Q: Which surface of the target does this binder cover? The target is UPF0235 protein FJ288_00640, from unclassified Planctomycetota, and the binder is an antibody Fv.

Target: MAEIVRAHAAGAVLAVKVVPGSSRERVVGPLGERLKVAVRKPAEKGAANKAVCVLVAEALGLRHGDVEVLRGRARPEKDLLIRGVSPAEALRRLLTQPAEY

Starting antibody: VH: QVQLVQSGAEVKKPGASVKVSCKGSGYSSKFTIIHWVRQAPGQRLEWIGEIIYALKSAKYNQKFKGRVTLTVDISASTAYMELSSLRSEDTAVYYCARNFWLLNEMIWGQGTLVTVSS VL: DVVMTQSPLSLPVTPGEPASISCRSSQSLVNSRGRRLFNWYLQKPGQSPQLLIYGVSNRASGVPDRFSGSGSGTDFTLKISRVEAEDVGVYYCMQNNWQPITFGQGTKVEIK

Backbone model:
């Protein structure tokens, strides 16, 4: 299916590219086979990991604990586990968001 | 503005099927959802269903489940809605509409009049 | 299904005057994460619908600032601060918090 979102037993895996230290947090858009995500936090001590999971969970309308880093904790290219939604539903939610705080 | 071009008007008899096309020129985003909506004379806009273009994954309004099929042809940048077992109540203008990435905007096609009469 | 009820259904206006359209939903339009997927559309005579307001209060690109949206829960309002002749048409509210997506009946705005 789509390269950015894959199936997992617990739900879906979202491939992201994290840009730390940004002035604004947002899901930016496709970048190759990953979804570019900007966060304010720097890349140290897992701060960016927590920030990206929170941002993505909010973008998907999920609880913060429903999104976690599955792979790539020390790299900007990360795979995020999305619990409780299928790849199709995850993508649908990413595409049908109001403009937001 | 209009990036969605729909097929022309159709006249059908009860019991027939109709297939409306919706071509999205200039884009083939993997992040596109195509919605289908109709408006019968004097009636509300009515959502028929949606399809995630890249995944070919459709969801339907339960009212139409069993009579409607949504498909896409990715190489042709075209989405289709097929409605079977047509009744006079299905006479309506049928629209396709597309969400842009993360802006939650809809851009609508020009509409396709489907007339069902004996 | 969520029923969307607009009021008024017909709204004759004089150019330059304000206009207000309300839309009430049969269910709260706030999901468990605080999102409101509520939009306003305008269908001008002979045209397909066009997006005016998304996410309750955000103007779509190219929409004049005389249009504003507000509301929460089940009660939503579209205001036009000074109606212009090109604002005539049928205004629809729409929700996508709960499938199926549903629309209001429409409010026909016309010059009296």
């Amino acid at each position: 299916m789509a390269e950015i979102v894959r199936a997992h037993a617990a739900g879906a895996v979202l491939a992201v590219k994290v840009v730390p230290g940004s002035s604004r947090e947002r899901v930016v858009g496709p970048l190759g086979e990953r979804l570019k995500v900007a966060v304010r936090k720097p890349a140290e001590k897992g701060a960016a990991n927590k920030a990206v999971c929170v941002l993505v969970a909010e973008a998907l309308g999920l609880r913060h604990g429903d999104v976690e880093v599955l792979r790539g904790r020390a790299r900007p290219e990360k795979d995020l586990l999305i619990r409780g939604v299928s790849p199709a539903e995850a993508l649908r939610r990413l595409l049908t968001q109001p403009a937001e705080y | 503005q209009v990036q969605l071009v729909q097929s022309g008007a159709e006249v059908k008899k009860p019991g027939a099927s109709v297939k409306v096309s919706c071509k999205g020129s200039g884009y083939s985003s993997k992040f596109t959802i195509i919605h289908w909506v109709r408006q019968a004379p004097g009636q509300r806009l009515e959502w028929i269903g949606e399809i995630i273009y890249a995944l070919k994954s459709a969801k339907y309004n339960q009212k139409f489940k069993g009579r409607v099929t949504l498909t896409v042809d990715i190489s042709a940048s075209t989405a289709y809605m097929e409605l079977s077992s047509l009744r006079s109540e299905d006479t309506a203008v049928y629209y396709c509409a597309r969400n842009f990435w993360l802006l939650n905007e809809m851009i609508w096609g020009q509409g396709t009049l489907v007339t069902v009469s004996s | 299904d969520v029923v969307m009820t607009q009021s008024p259904l017909s709204l004759p206006v004089t150019p330059g005057e304000p206009a207000s359209i309300s839309c009430r939903s049969s269910q709260s339009l706030v999901n468990s994460r605080g999102r409101r997927l509520f939009n306003w559309y305008l269908q001008k005579p002979g045209q397909s619908p066009q997006l005016l307001i998304y996410g309750v209060s955000n103007r779509a690109s190219g929409v004049p600032d005389r249009f504003s949206g507000s509301g929460s829960g089940t009660d939503f309002t579209l205001k036009i601060s000074r109606v212009e002749a090109e604002d005539v048409g049928v205004y629809y509210c729409m929700q996508n918090n709960w499938q199926p997506i549903t629309f209001g009946q429409g409010t026909k705005v016309e010059i009296k």

A: It covers the helix near the target's C-terminus, the tail beyond it, the N-terminus and neighboring strands and loops. All structures and binding effects here come from computation, not measurement. H: and L: mark heavy- and light-chain residues, numbered sequentially along each chain; target residues have no prefix.

Q: Round one puts tyrosine in place of both H:Phe31, which rests against Ile4, Pro30 and Leu95, and L:Arg33, which touches Gly61. Would this variant outcompete the starting antibody?

A: Yes, it is predicted to, so it becomes the parent sequence, the best design so far. H:Tyr31 keeps a ring against Ile4 and Pro30 and adds a hydrogen bond to Glu33. L:Tyr33 spreads across Leu60, Gly61 and Arg93. Either substitution could explain the gain.

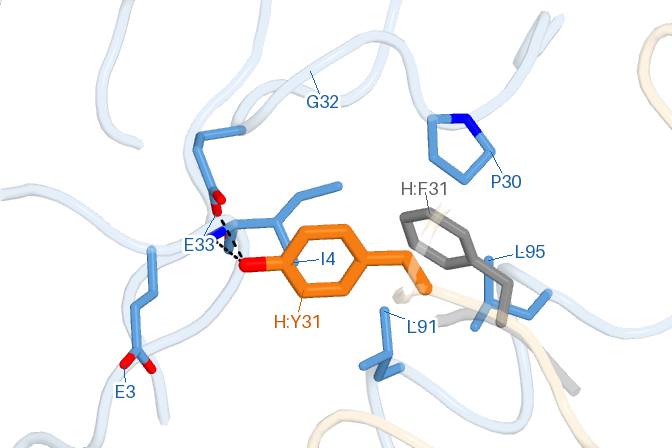
Tyrosine (orange) in place of H:Phe31 (gray), with target residues including Ile4, Pro30 and Glu33 in blue. Dashes in these pictures mark polar contacts in a single prediction; the text follows the consensus of the predictions, so the two can differ.

Q: Next come aspartate in place of H:Ile52, isoleucine in place of H:Ser57 and phenylalanine in place of L:Asn58. H:Ile52 lies against Ala88, Leu91 and Arg92; the others only graze the target. Does this outperform the parent sequence?

A: No, predicted binding is far worse, so the parent stays. No reliable complex emerges to show contacts, but burying a charge against Leu91 is a plausible cost.

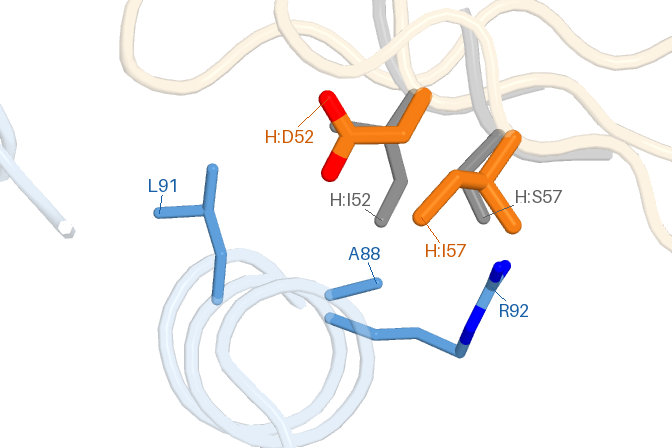
Aspartate in place of H:Ile52 and isoleucine in place of H:Ser57, overlaid on the parent's pose beside Ala88, Leu91 and Arg92.

Q: Take phenylalanine in place of L:Tyr33, which covers Leu60, Gly61 and Arg93, and serine in place of L:Arg35, which brushes Ala59 and Gln97. Is binding unchanged?

A: No, predicted binding falls sharply, and both are dropped. L:Phe33 meets Ala59 instead, L:Ser35 skims the tail, and H:Tyr31 loses its bond to Glu33. The missing hydroxyl or charge may alter how the antibody sits.

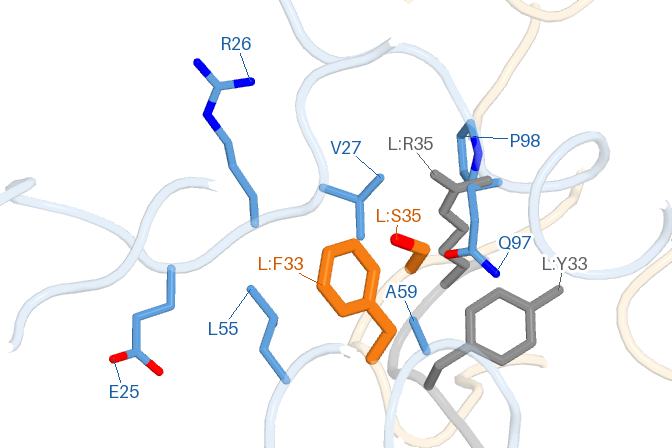
Phenylalanine in place of L:Tyr33 and serine in place of L:Arg35 near Ala59, Gln97 and Pro98, with the parent overlaid on the new pose.

Q: Consider isoleucine in place of H:Tyr31, leucine in place of H:Ile33 and alanine in place of L:Gly55. The tyrosine bonds to Glu33, H:Ile33 meets Arg92 and Leu95, and the glycine has no lasting contact. Up, down or flat?

A: Down, by prediction, so the parent stands. H:Ile31 still reaches Ile4 and Pro30 but cannot hydrogen-bond to Glu33, and H:Leu33 only grazes Leu95. Either loss may matter, while L:Ala55 hardly reaches Pro98.

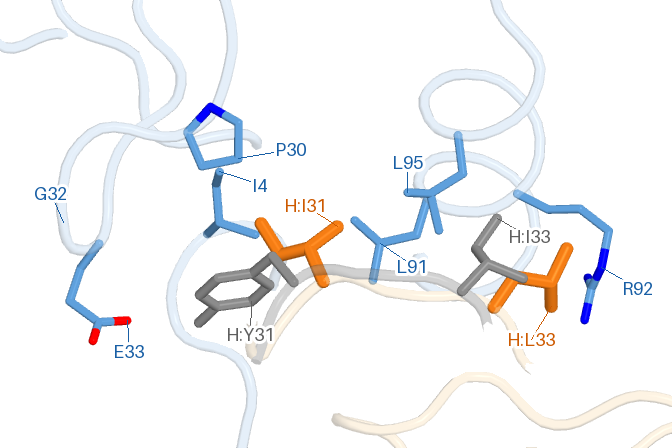
Isoleucine in place of H:Tyr31 and leucine in place of H:Ile33, with Pro30, Glu33 and Leu95.

Q: H:Lys59 pairs with Glu89 but sits against the similarly charged Arg92, while L:Arg36 has no stable partner. Would glutamine in place of H:Lys59 and lysine in place of L:Arg36 compromise the hold?

A: Unlikely; the modelled hold is about the same, and the parent is retained. H:Gln59 just brushes Arg92, and L:Lys36 stays unengaged. Losing an attraction and a repulsion together may cancel out.

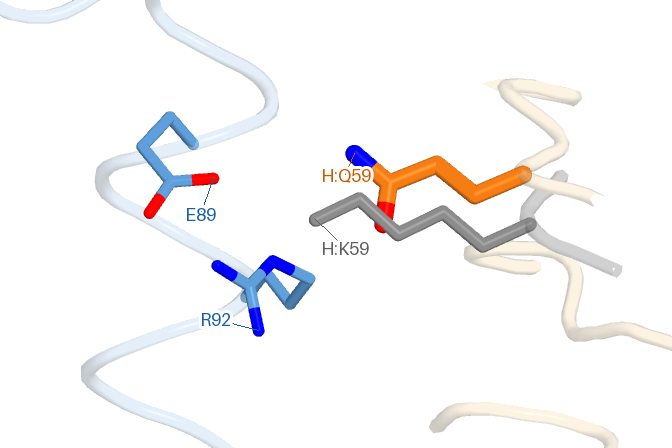
Glutamine in place of H:Lys59, beside Glu89 and Arg92.

Q: What about valine in place of H:Ser29, which skims Pro30, and histidine in place of H:Tyr31, which contacts Ile4, Pro30, Glu33 and Leu91? Would that outcompete the parent sequence?

A: No, it is expected to lose and is set aside. H:Val29 finds no partner, while H:His31 meets Ala2 and Ile4 and gives up the rest. The shorter ring probably cannot span the site as tyrosine does.

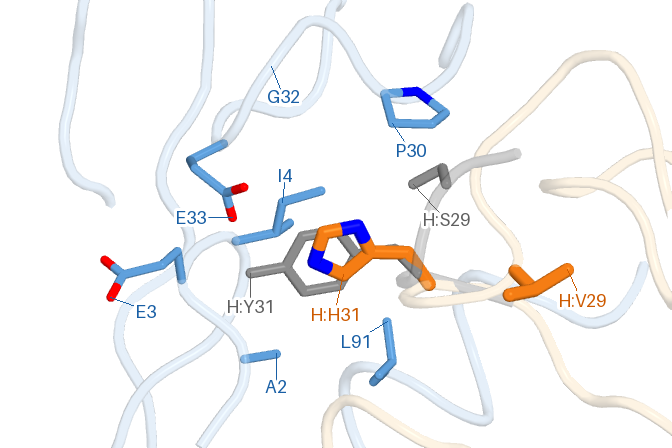
Histidine in place of H:Tyr31 and valine in place of H:Ser29, with Ala2, Ile4, Pro30 and Glu33.

Q: Now take leucine in place of H:Ile52, against Ala88, Leu91 and Arg92, and valine in place of H:Ala54, which has no regular contact. Is it fair to say this outperforms the parent sequence?

A: Yes, predicted binding improves, and both carry forward. H:Leu52 keeps the same helix partners, H:Val54 reaches Ala2, and H:Ser57 now hydrogen-bonds to Arg92. Together they may give a snugger nonpolar fit.

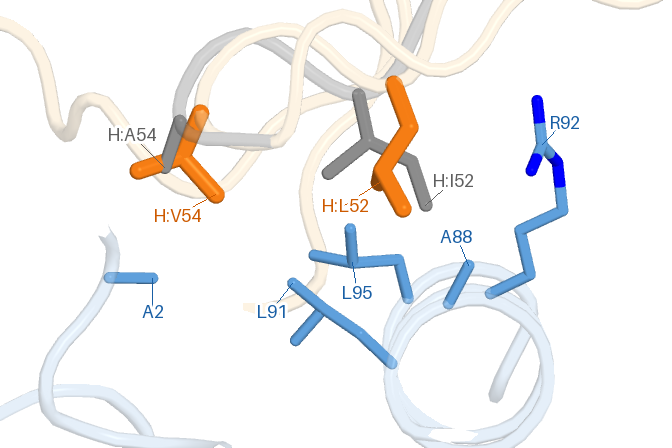
Leucine in place of H:Ile52 and valine in place of H:Ala54, with Ala2, Ala88, Leu91 and Arg92.

Q: H:Ser57 has those bonds to Arg92, and H:Leu102 leans on Val28. Do aspartate in place of H:Ser57 and glycine in place of H:Leu102 leave binding unchanged?

A: No, computed binding goes up, and both join the parent sequence. H:Asp57 keeps the backbone hydrogen bond to Arg92, adds a salt bridge to it and touches Ala88. H:Gly102 only skims Leu95 and Gln97. Charge pairing is a likely reason, though glycine may also let its loop settle.

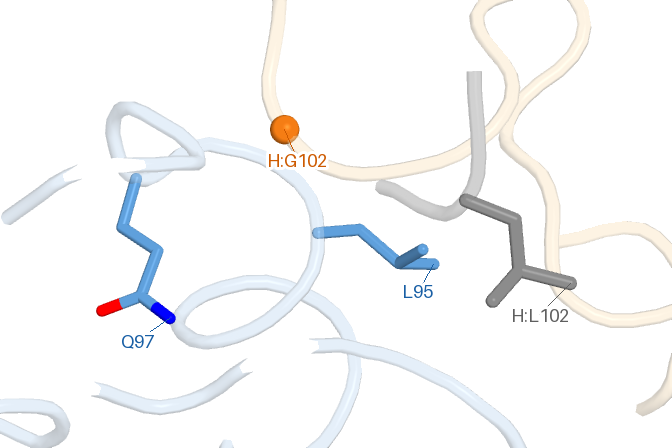
Glycine in place of H:Leu102 near Leu95 and Gln97, with the parent overlaid on the new pose.

Q: Suppose threonine goes in place of H:Leu55, which covers Pro87 and Ala88, and leucine returns in place of the lightly engaged H:Gly102. Up, down or flat?

A: Down in the predictions, so neither stays. H:Thr55 merely brushes Met1 and Ala88, while H:Leu102 regains Val28. The cost could be lost nonpolar coverage, lost loop flexibility or both.

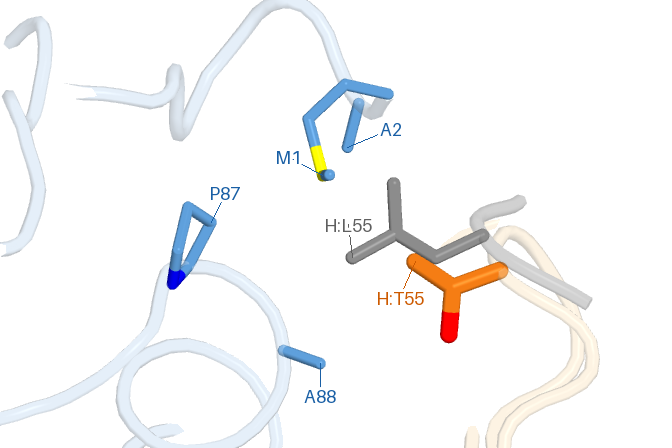
Threonine in place of H:Leu55, with Met1, Ala2, Pro87 and Ala88.

Q: This round has serine in place of H:Thr32, lysine in place of H:Asn99 and leucine in place of H:Trp101. The threonine grazes Leu95, the asparagine bonds to Leu95's backbone, and the tryptophan covers Gly29, Pro30, Leu35, Leu94 and Leu95. Would the hold suffer?

A: Unlikely; it is predicted to tighten, and all three are kept. H:Lys99 preserves the backbone bond and also lies against Leu95, which H:Ser32 still grazes. H:Leu101 retains every partner except Gly29. Leucine seems sufficient for this hydrophobic patch, and lysine's long chain may add packing, but their contributions cannot be separated.

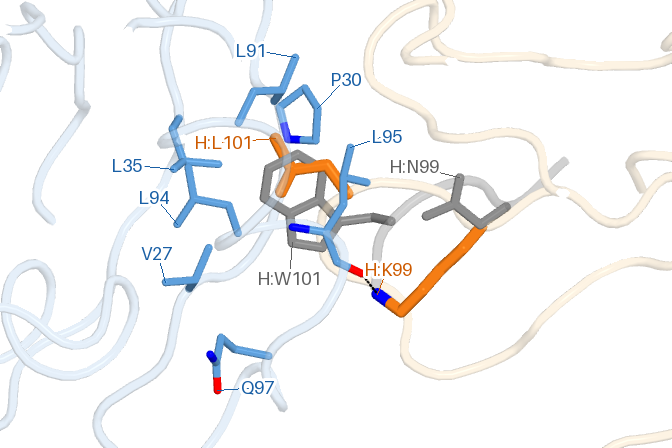
Leucine in place of H:Trp101 and lysine in place of H:Asn99, with Pro30, Leu35, Leu94 and Leu95.

Q: Next are phenylalanine in place of H:Ile33, on Leu95; isoleucine in place of H:Leu55, on Ala2, Ala88 and Leu91; and arginine in place of H:Asn104, bonded to Ala99's backbone. Would this beat the parent sequence?

A: No, it is predicted to lose, and none is kept. H:Phe33 adds Arg92, but H:Ile55 loses Ala2 and H:Arg104 finds no lasting partner. Those losses may outweigh the added contact.

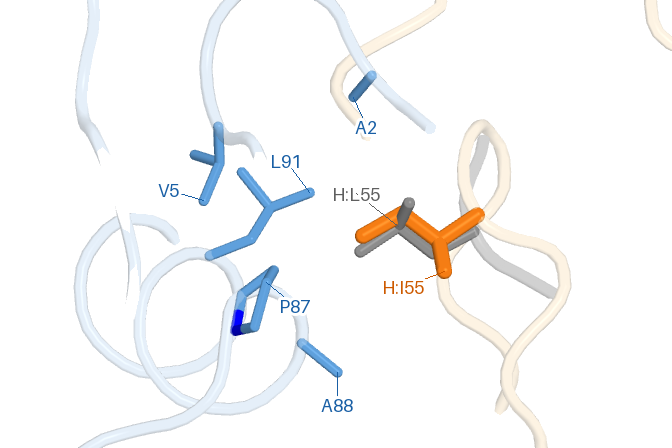
Isoleucine in place of H:Leu55, with Ala2, Ala88 and Leu91.

Q: Consider leucine in place of H:Ile33, on Leu95, with arginine in place of H:Lys56 and lysine in place of L:Arg36, both without regular contacts. Does that outperform the parent sequence?

A: No, predicted performance is on par, so the parent remains. H:Leu33 keeps Leu95 and the other two stay unengaged, as might be expected of conservative substitutions.

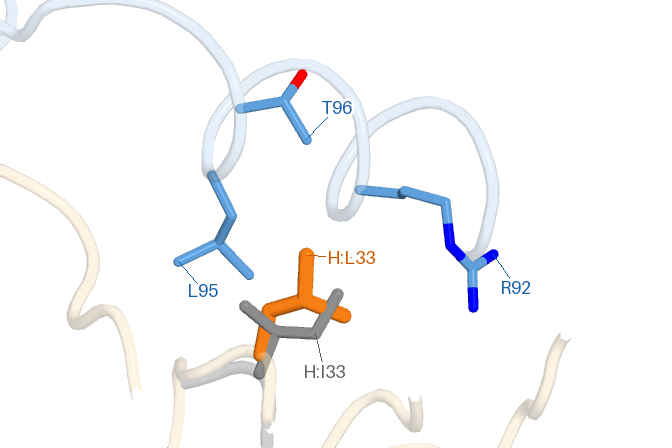
Leucine in place of H:Ile33, beside Arg92, Leu95 and Thr96.

Q: Is binding unchanged with aspartate in place of H:Leu52, against Ala88, Leu91 and Arg92, and phenylalanine in place of L:Asn96, which brushes Thr96?

A: No, predicted binding drops steeply, and the variant is discarded. Its placement is too uncertain to give contacts. Both rounds with H:Asp52 end this way, suggesting the site disfavors a buried charge, though neither isolates that substitution.

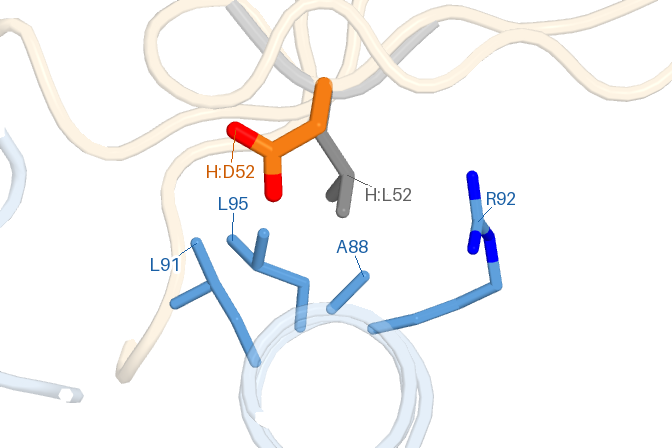
Aspartate in place of H:Leu52, overlaid on the parent's pose beside Ala88, Leu91 and Arg92.

Q: Leucine in place of H:Ile33, on Leu95, now comes with threonine in place of H:Glu105, which has no stable contact. Up, down or flat?

A: Roughly flat, as computed, leaving the parent in place. H:Leu33 still meets Leu95, and H:Thr105 gains no partner. H:Lys99 loses its contacts with Leu95, and the structure does not explain why that costs so little.

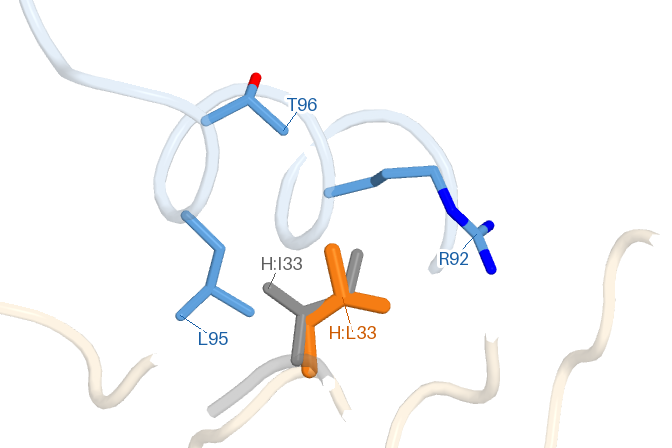
Leucine in place of H:Ile33, with Arg92, Leu95 and Thr96.

Q: Would phenylalanine in place of H:Ser29, which skims Pro30, and tyrosine in place of H:Ile33, on Leu95, compromise the hold?

A: Yes, severely in the predictions, so both are rejected. H:Phe29 makes no lasting contact. H:Tyr33 keeps Leu95, but H:Glu50 loses its salt bridge to Arg92 and H:Tyr31 leaves Pro30. The added bulk probably displaces neighboring residues.

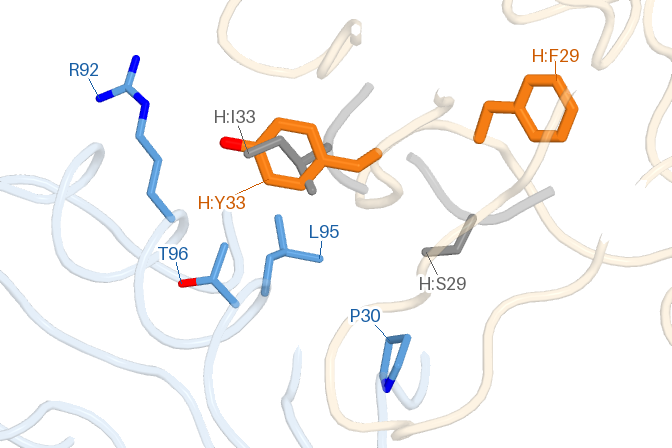
Tyrosine in place of H:Ile33 and phenylalanine in place of H:Ser29, with Pro30, Arg92 and Leu95.

Q: Take asparagine in place of H:Lys30, which bonds to Met1's backbone and pairs with Glu33, and tryptophan in place of H:Leu52, against Ala88, Leu91 and Arg92. Would this outcompete the parent sequence?

A: No, it is expected to lose by a wide margin and is not kept. H:Asn30 loses both partners, and H:Trp52 trades Ala88 for Leu95. H:Glu50's salt bridge and H:Tyr31's bonds to the target backbone also disappear. Lost charge pairing and crowding could both contribute.

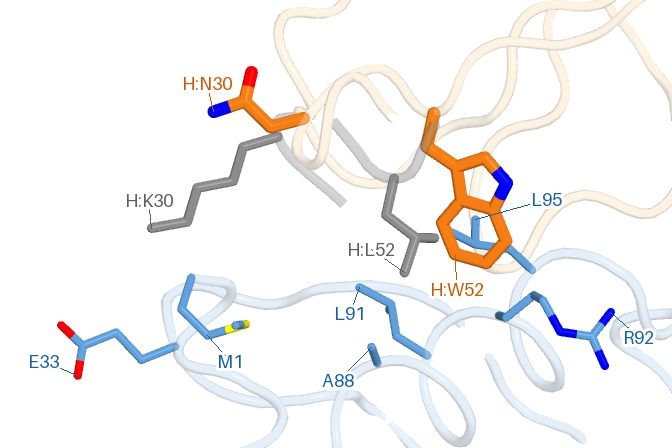
Tryptophan in place of H:Leu52 and asparagine in place of H:Lys30, with Met1, Glu33, Leu91 and Arg92.

Q: Which design is best overall?

A: The one from round ten, which accumulates the substitutions of rounds one, seven, eight and ten and is predicted to bind far better than the start.

Its sequence: VH: QVQLVQSGAEVKKPGASVKVSCKGSGYSSKYSIIHWVRQAPGQRLEWIGEILYVLKDAKYNQKFKGRVTLTVDISASTAYMELSSLRSEDTAVYYCARKFLGLNEMIWGQGTLVTVSS VL: DVVMTQSPLSLPVTPGEPASISCRSSQSLVNSYGRRLFNWYLQKPGQSPQLLIYGVSNRASGVPDRFSGSGSGTDFTLKISRVEAEDVGVYYCMQNNWQPITFGQGTKVEIK

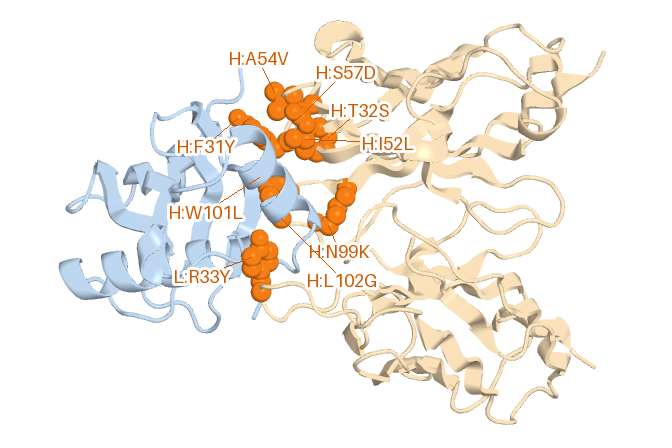
The final complex, with the target pale blue, the binder pale orange and side chains that differ from the start as orange spheres.

Q: What does this target want from a binder?

A: The predictions favor medium-sized nonpolar side chains along its helix: H:Leu52 and H:Leu55 over Ala88 and Leu91, H:Ile33 or a leucine against Leu95, and H:Leu101 among Pro30, Leu35, Leu94 and Leu95. Around that core they favor matched polar groups, with acidic H:Glu50 and H:Asp57 at Arg92, and H:Lys30 and H:Tyr31 at Glu33. H:Val54 and L:Tyr33 cover the edges.

They disfavor variants with aspartate or tryptophan in place of H:Leu52, aromatic rings in place of H:Ile33, or the loss of H:Tyr31 or L:Tyr33. Because the substitutions come in groups, each individual preference remains an inference.